Scientist: A methionine on one of the target's helices lies under the nanobody's CDR3 loop. The target is an AAA-ATPase-like domain-containing protein from Bacillota, possibly just one domain of it: MLAEFFDITKDSREIFKDTAVMHTSTADDINRYPTIFLTFADAKGSKENIIYQIKSQLMTAYDTYAHVYEELRTFERVKLERISTGLMEEENVSLDKLTNAISFLMLKCHQYYGKKVMLFIDE

The starting nanobody, numbered sequentially along its chain, is: EVQLVESGGGLVQAGGSLRLSCAASGSISSAYAMGWYRQAPGKQRVVVASIFKSGTTVYSNSVKGRFTISRDNAKNTVYLQMNSLKPEDTAVYYCWLALRLTNQYWGQGTQVTVSS

Predicted structure:
Amino acid sequence: MLAEFFDITKDSREIFKDTAVMHTSTADDINRYPTIFLTFADAKGSKENIIYQIKSQLMTAYDTYAHVYEELRTFERVKLERISTGLMEEENVSLDKLTNAISFLMLKCHQYYGKKVMLFIDE
Amino acid sequence: EVQLVESGGGLVQAGGSLRLSCAASGSISSAYAMGWYRQAPGKQRVVVASIFKSGTTVYSNSVKGRFTISRDNAKNTVYLQMNSLKPEDTAVYYCWLALRLTNQYWGQGTQVTVSS
């Protein structure tokens, strides 16, 4: 719910129209920020399942924000393609590779929108 | 829906070559990535080679220098040239296509068996 309020890719005004936040100065921030939401709520507690859930959610985020990485320098395109290969394979990737995937998308979103990226992590 | 049909698998002696083909039922020119995965008995399916819309190729370390992926957009076909084959290359090889990261299609697989 909170991530959906800030998410620049959504239109949340109808969802929040009768909420207290719309009577505060925070109302001006509705749908103004690039936003990445990661959740472990459905994870069954294994490291492998947690990694799988993060990987799946990152693939969705990359597709949602594909427009922010349309113009890349050559070394960035190679990095994106290696990240994409890792996210799409069935084998679990290392946590370091997931961290790199998050950081790359946040950087490209920041450069595209000129704003800090909101990262929400929900247990 | 995109359907993928692999061909070219079979039995080959170590050091030999095979060329796998994957025909797609629709245009592949807009696909984000295409490639080949393989699954050896009792193991997880792993990436072998990928080719992106940009033309960039990525290979697993175990096949670098021996395998070459290519695509022919006019024929809606992706190829895997496999040279210097080894017994550890024995697996079912799956053609794979991603329109987007979350929109992927798989072939039914073709068996490659490399005898010593």

Colleague: That is the target's Met88, in a largely helical site mixing nonpolar side chains with acids such as Asp63 and Glu81. Every structure and binding effect here is a model's prediction, not an experimental finding.

Scientist: Binder Phe52, in CDR2, rests against the target's Glu81 and Ser84. What would you expect from phenylalanine 52 to leucine?

Colleague: Expect weaker binding. The model cannot place this mutant reliably, so contacts offer no explanation.

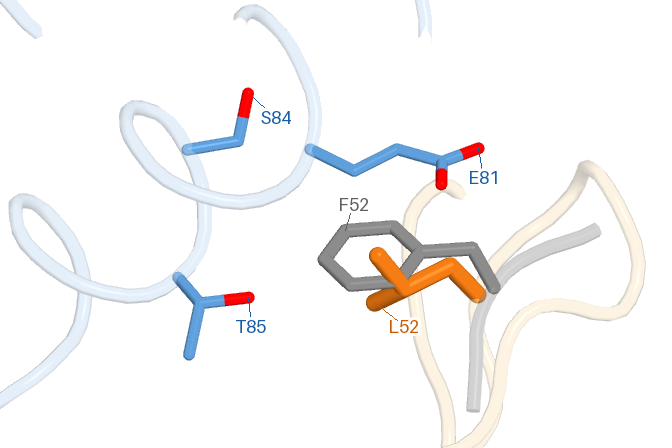
Phenylalanine 52 to leucine near Glu81, Ser84 and Thr85, with the old side chain gray, the new one orange and target residues blue. The close-ups each come from a single predicted structure, whose polar contacts are dashed; only those that persist from model to model count as bonds in the text.

Scientist: Ser54, also in CDR2, touches the target's Arg77 and hydrogen-bonds to Glu81. Which way does serine 54 to asparagine push binding?

Colleague: Downward, in the prediction. The pose is uncertain, but asparagine may not reproduce serine's hydrogen bond.

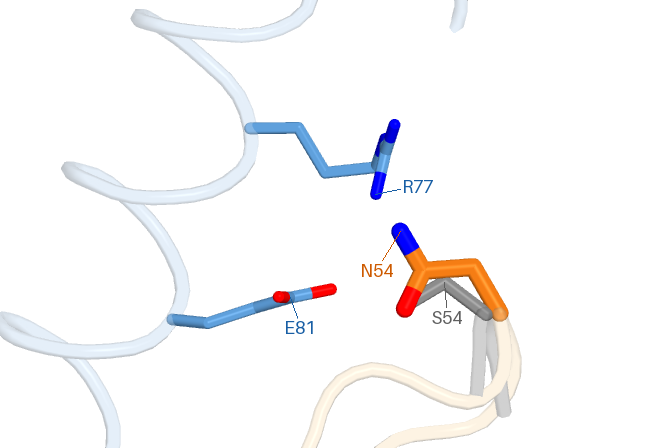
Serine 54 to asparagine, laid onto the earlier pose, near Arg77 and Glu81.

Scientist: Leu101, in CDR3, contacts the target's Met59, Tyr62, Asp63, Ser84 and Met88, and its backbone hydrogen-bonds to Asp63. Is the leucine 101 to glutamate mutant tighter or looser?

Colleague: Predicted looser, with no dependable pose. A negative charge probably suits neither the nonpolar pocket nor the neighboring Asp63.

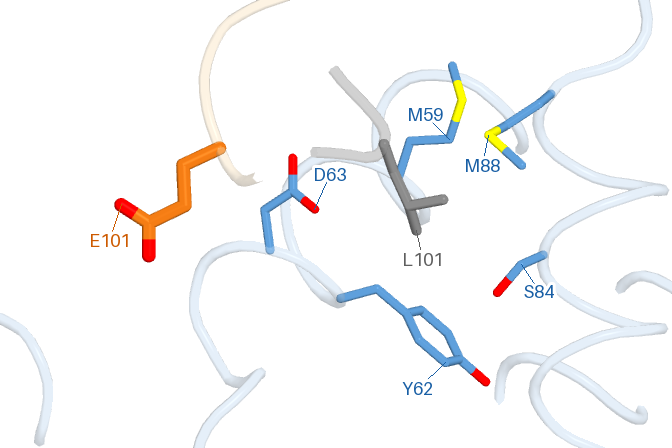
Leucine 101 to glutamate, laid onto the earlier pose, near Met59, Tyr62, Asp63 and Met88.

Scientist: Back at the ring beside the target's Glu81 and Ser84, is phenylalanine 52 to serine stronger or weaker?

Colleague: Neither; it is computed to be about on par, so the starting design stays. Ser52 touches and hydrogen-bonds to Glu81, and binder Ser50 bonds to the target's Glu89, though binder Thr56 loses its packing against Glu81. Polar bonds may offset the missing ring.

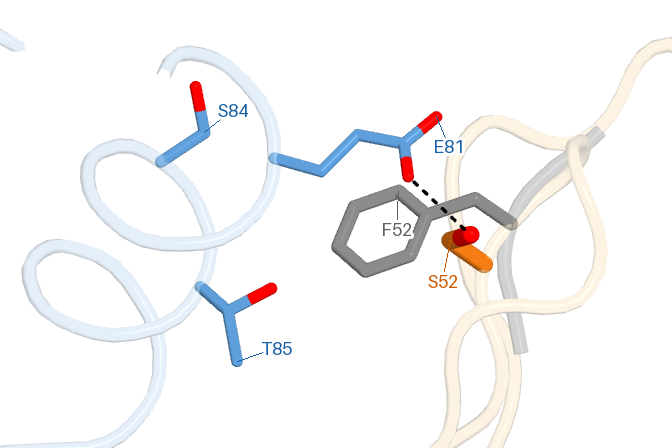
Phenylalanine 52 to serine near Glu81, Ser84 and Thr85.

Scientist: Tyr32, in CDR1, leans on and hydrogen-bonds to the target's Ser84. Describe how the tyrosine 32 to serine mutant binds.

Colleague: More weakly, the model suggests, and without a settled pose. Serine is probably too short to reach Ser84.

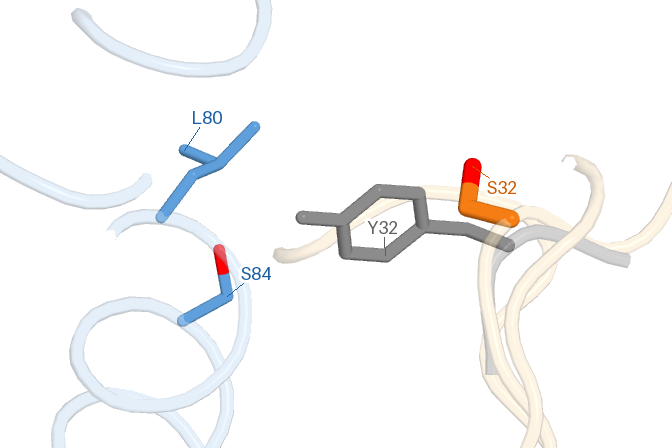
Tyrosine 32 to serine near Leu80 and Ser84.

Scientist: Good or bad for binding: serine 54 to tryptophan, replacing that hydrogen bond to the target's Glu81 and contact with Arg77?

Colleague: Very good, by prediction, and it becomes the running best. Trp54 lies against the target's Tyr69, Arg77, Leu80 and Glu81, and binder Lys53 gains a salt bridge to Glu70. The broad indole ring likely covers nonpolar surface beyond serine's reach.

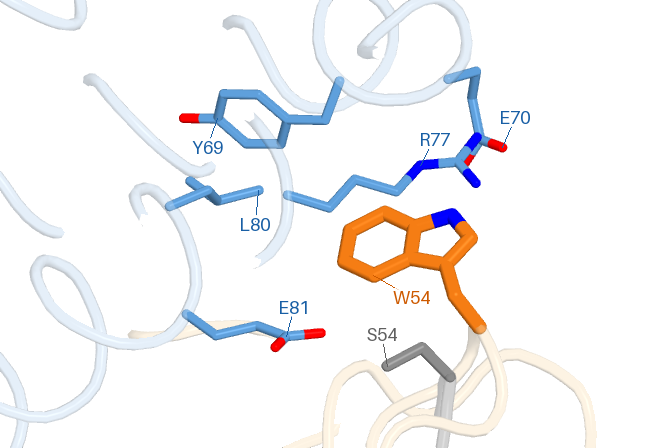
Serine 54 to tryptophan near Tyr69, Arg77, Leu80 and Glu81.

Scientist: With that ring against the target's Tyr69, Arg77, Leu80 and Glu81, what would you expect from tryptophan 54 to methionine?

Colleague: Expect much weaker binding. Met54 reaches only Arg77 and the Lys53 salt bridge disappears, although binder Arg100 gains one with the target's Asp63. Breadth seems to matter here, beyond being nonpolar.

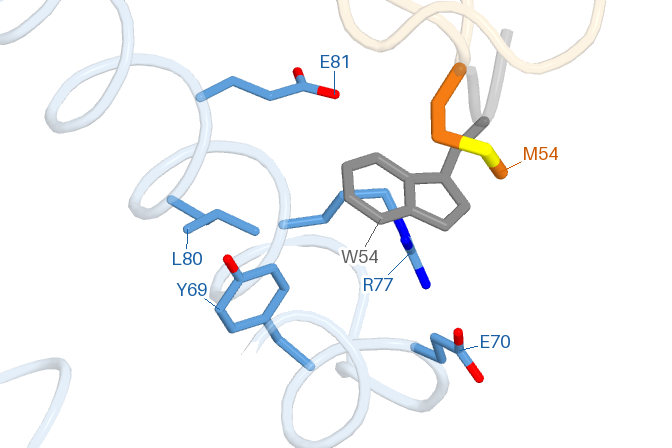
Tryptophan 54 to methionine near Tyr69, Arg77, Leu80 and Glu81.

Scientist: Phe52 now touches the target's Glu81, and CDR3's Ala98 grazes Met88. Where do phenylalanine 52 to glutamine and alanine 98 to leucine together push binding?

Colleague: Downward, as modelled. Gln52 keeps Glu81 and Leu98 meets Met88, but binder Tyr32 shifts its hydrogen bond from the target's Ser84 to Tyr69, Trp54 trades Tyr69 for Leu72, and Lys53 loses its salt bridge. That rearrangement may be the cost, but neither mutation can be singled out.

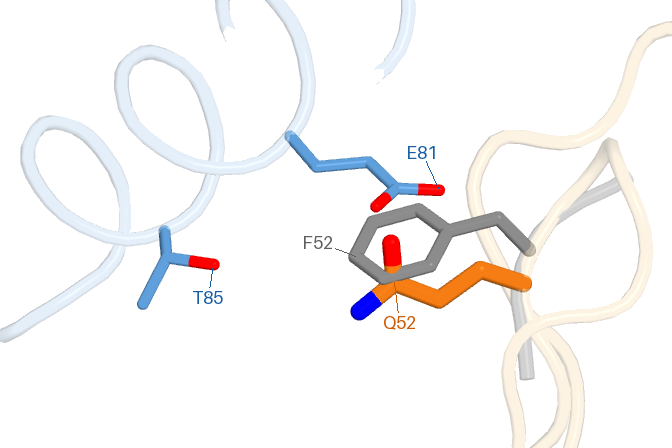
Phenylalanine 52 to glutamine near Glu81 and Thr85.

Scientist: Arg100, in CDR3, sits against the target's Asp63. Is the arginine 100 to asparagine mutant tighter or looser than the running best?

Colleague: Predicted tighter, and it is carried forward. Asn100 touches the same Asp63, so the contacts don't explain the gain.

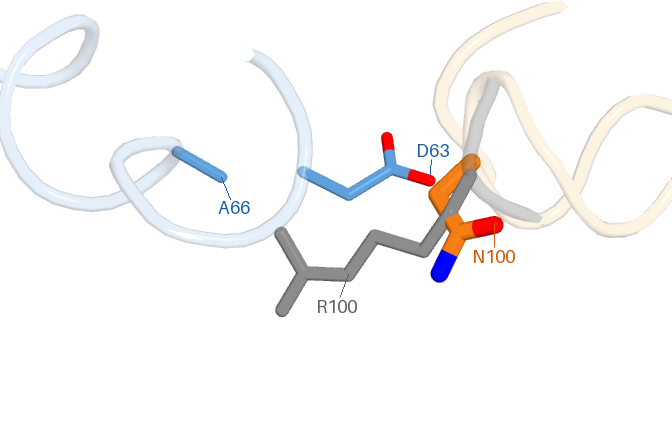
Arginine 100 to asparagine near Asp63 and Ala66.

Scientist: Gln104, in CDR3, touches the target's Met88. Is glutamine 104 to isoleucine stronger or weaker?

Colleague: Far weaker, computationally. Ile104 still meets Met88, and framework Val47 gains the target's Thr85 and Glu89. But binder Tyr32, Thr56 and Leu101 lose packing against Met88, Glu81 and Ser84, respectively. The branched side chain may unsettle the fit.

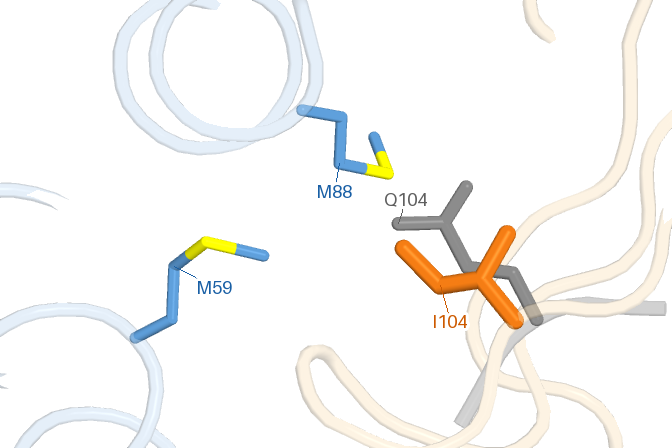
Glutamine 104 to isoleucine near Met59 and Met88.

Scientist: At that same contact with Met88, describe the glutamine 104 to phenylalanine mutant.

Colleague: It is predicted to bind much more weakly. Phe104 keeps Met88, but binder Tyr32 and Leu101 lose the same contacts, and Trp54 loses the target's Tyr69. Both nonpolar replacements seem to disturb packing elsewhere.

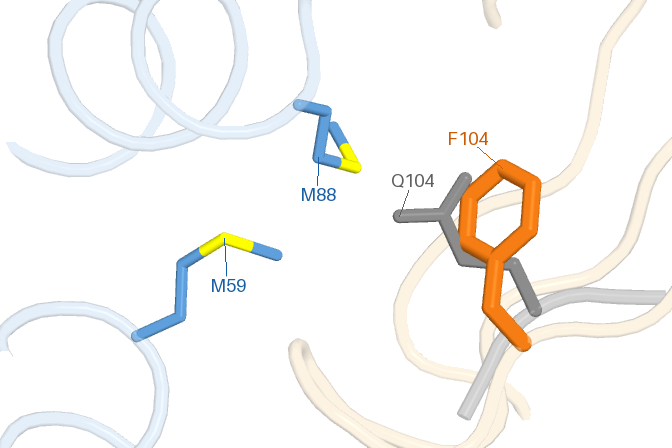
Glutamine 104 to phenylalanine near Met59 and Met88.

Scientist: Asn100 touches the target's Asp63, while Leu101 sits among Met59, Tyr62, Ser84 and Met88. Good or bad: asparagine 100 to glutamate with leucine 101 to phenylalanine?

Colleague: Very bad in the model, which finds no trustworthy pose. Glu100 might repel Asp63, but this pair alone cannot separate the mutations.

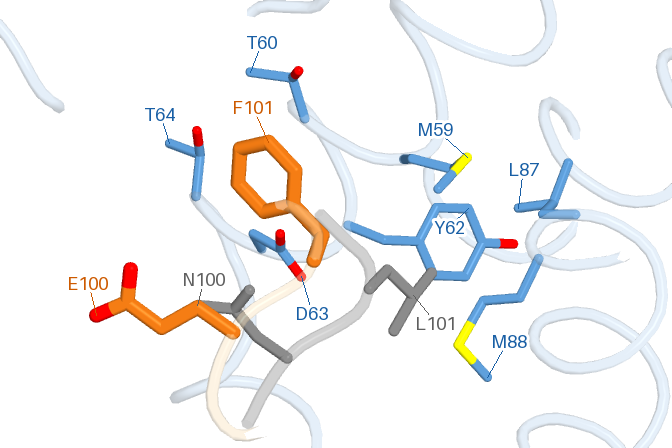
Asparagine 100 to glutamate and leucine 101 to phenylalanine, laid onto the earlier pose, near Met59, Tyr62, Asp63 and Met88.

Scientist: Trp54 still covers the target's Tyr69, Arg77, Leu80 and Glu81. What would you expect from tryptophan 54 to serine?

Colleague: Expect far weaker binding, with an uncertain pose. Restoring the original serine presumably gives up the ring's broad packing.

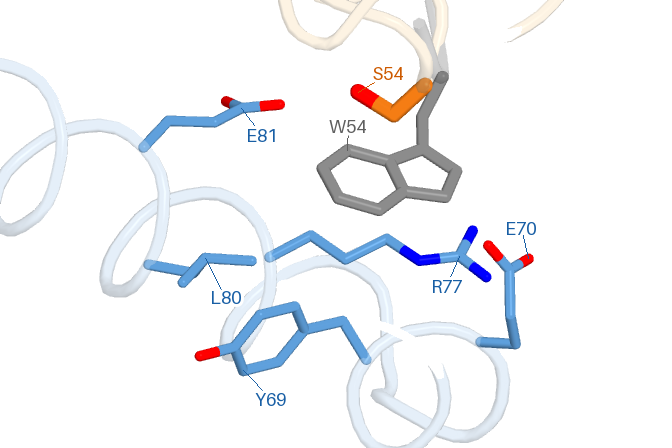
Tryptophan 54 to serine, laid onto the earlier pose, near Tyr69, Arg77, Leu80 and Glu81.

Scientist: CDR3's Trp96 and Leu101 both touch the target's Met88, the leucine also reaching Met59, Tyr62 and Ser84. Which way do tryptophan 96 to phenylalanine and leucine 101 to valine push binding?

Colleague: Sharply downward, the model predicts, without a reliable placement. Both side chains shrink, possibly leaving gaps around Met88, though either could be responsible.

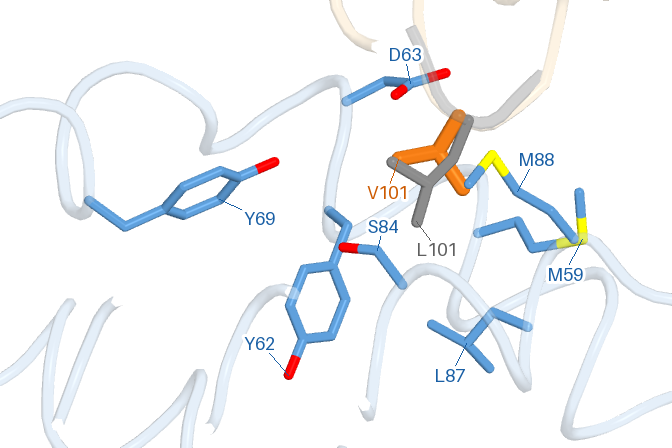
Leucine 101 to valine near Met59, Tyr62 and Met88.

Scientist: Phe52 contacts the target's Glu81, and Asn100 its Asp63. Is phenylalanine 52 to arginine with asparagine 100 to arginine tighter or looser?

Colleague: Predicted looser. Arg52 keeps Glu81, hydrogen-bonds to Thr85 and forms a salt bridge with Glu89, while Arg100 touches Asp63. However, binder Tyr32 loses its Ser84 bond and Met88 contact, and Lys53 loses its salt bridge. Undoing the earlier gain at position 100 may contribute, so Arg52's own effect is unclear.

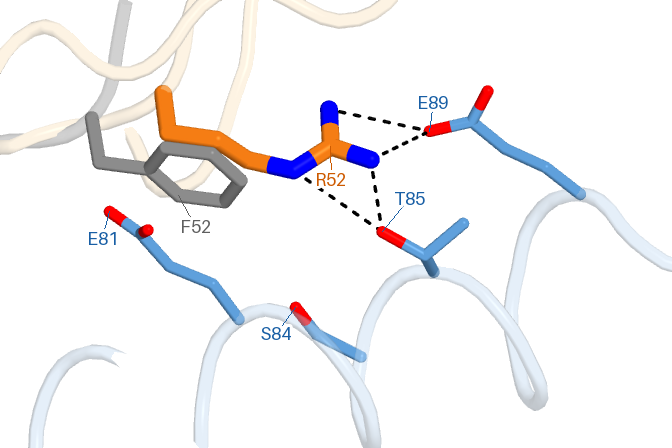
Phenylalanine 52 to arginine near Glu81, Thr85 and Glu89.

Scientist: Take Phe52 on the target's Glu81 again, and Leu101 in the pocket beside Met88. Is phenylalanine 52 to leucine with leucine 101 to valine stronger or weaker?

Colleague: Much weaker by prediction, with no convincing pose. Leu52 was already unfavorable alone, and valine may underfill the pocket, though it never appears by itself.

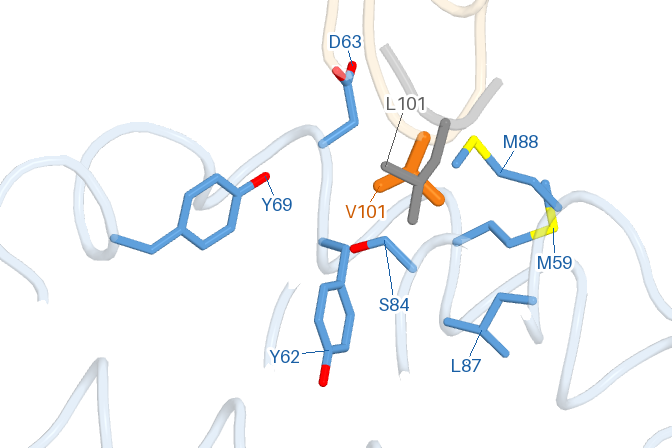
Leucine 101 to valine near Met59, Tyr62, Ser84 and Met88.

Scientist: CDR2's Val58 has no steady target contact, while Leu101 meets Met59, Tyr62, Ser84 and Met88. Describe the mutant combining valine 58 to asparagine and leucine 101 to phenylalanine.

Colleague: It is predicted to bind more tightly and becomes the running best. Asn58 touches the target's Thr85 and hydrogen-bonds to Glu89, as binder Ser50 now does. Phe101 keeps leucine's contacts and adds packing against Asp63 and Leu87. Binder Lys53, Trp54 and Gln104 lose Glu70, Tyr69 and Met88, respectively. A fuller pocket and new hydrogen bonds may outweigh those losses, but neither mutation earns sole credit. Evidently Phe101 can be accommodated, which casts suspicion on the earlier Glu100.

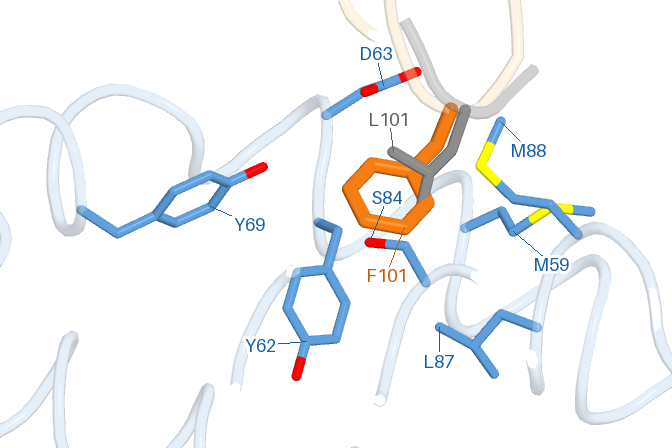
Leucine 101 to phenylalanine near Met59, Tyr62, Leu87 and Met88.

Scientist: Which design is best overall?

Colleague: That one, carrying Trp54, Asn58, Asn100 and Phe101. It has a confidently modelled interface and is predicted to bind far better than the start: EVQLVESGGGLVQAGGSLRLSCAASGSISSAYAMGWYRQAPGKQRVVVASIFKWGTTNYSNSVKGRFTISRDNAKNTVYLQMNSLKPEDTAVYYCWLALNFTNQYWGQGTQVTVSS

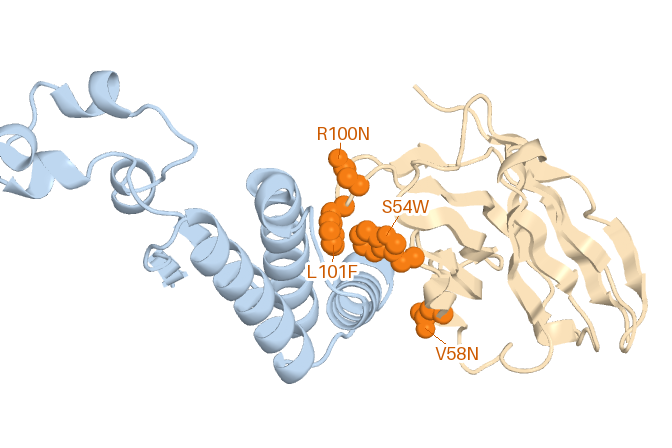
The final complex, with the target pale blue, the binder pale orange and side chains that differ from the start as orange spheres.

Scientist: So what does this target want from a binder?

Colleague: The predictions favor a broad aromatic at binder position 54, against the target's Arg77 and Glu81, and a sizable nonpolar residue at 101, among Met59, Tyr62 and Met88. They favor neutral polar partners for the target's acids: Thr56 for Glu81, Ser50 and Asn58 for Glu89, and Asn100 and Thr102 for Asp63. The best design also keeps Tyr32 on Ser84, Trp96 on Met88, and Phe52, where serine fares about as well but leucine does not. The predictions argue against shrinking 32 or 54, putting isoleucine or phenylalanine in place of Gln104, and placing glutamate at 101 or, less certainly, at 100.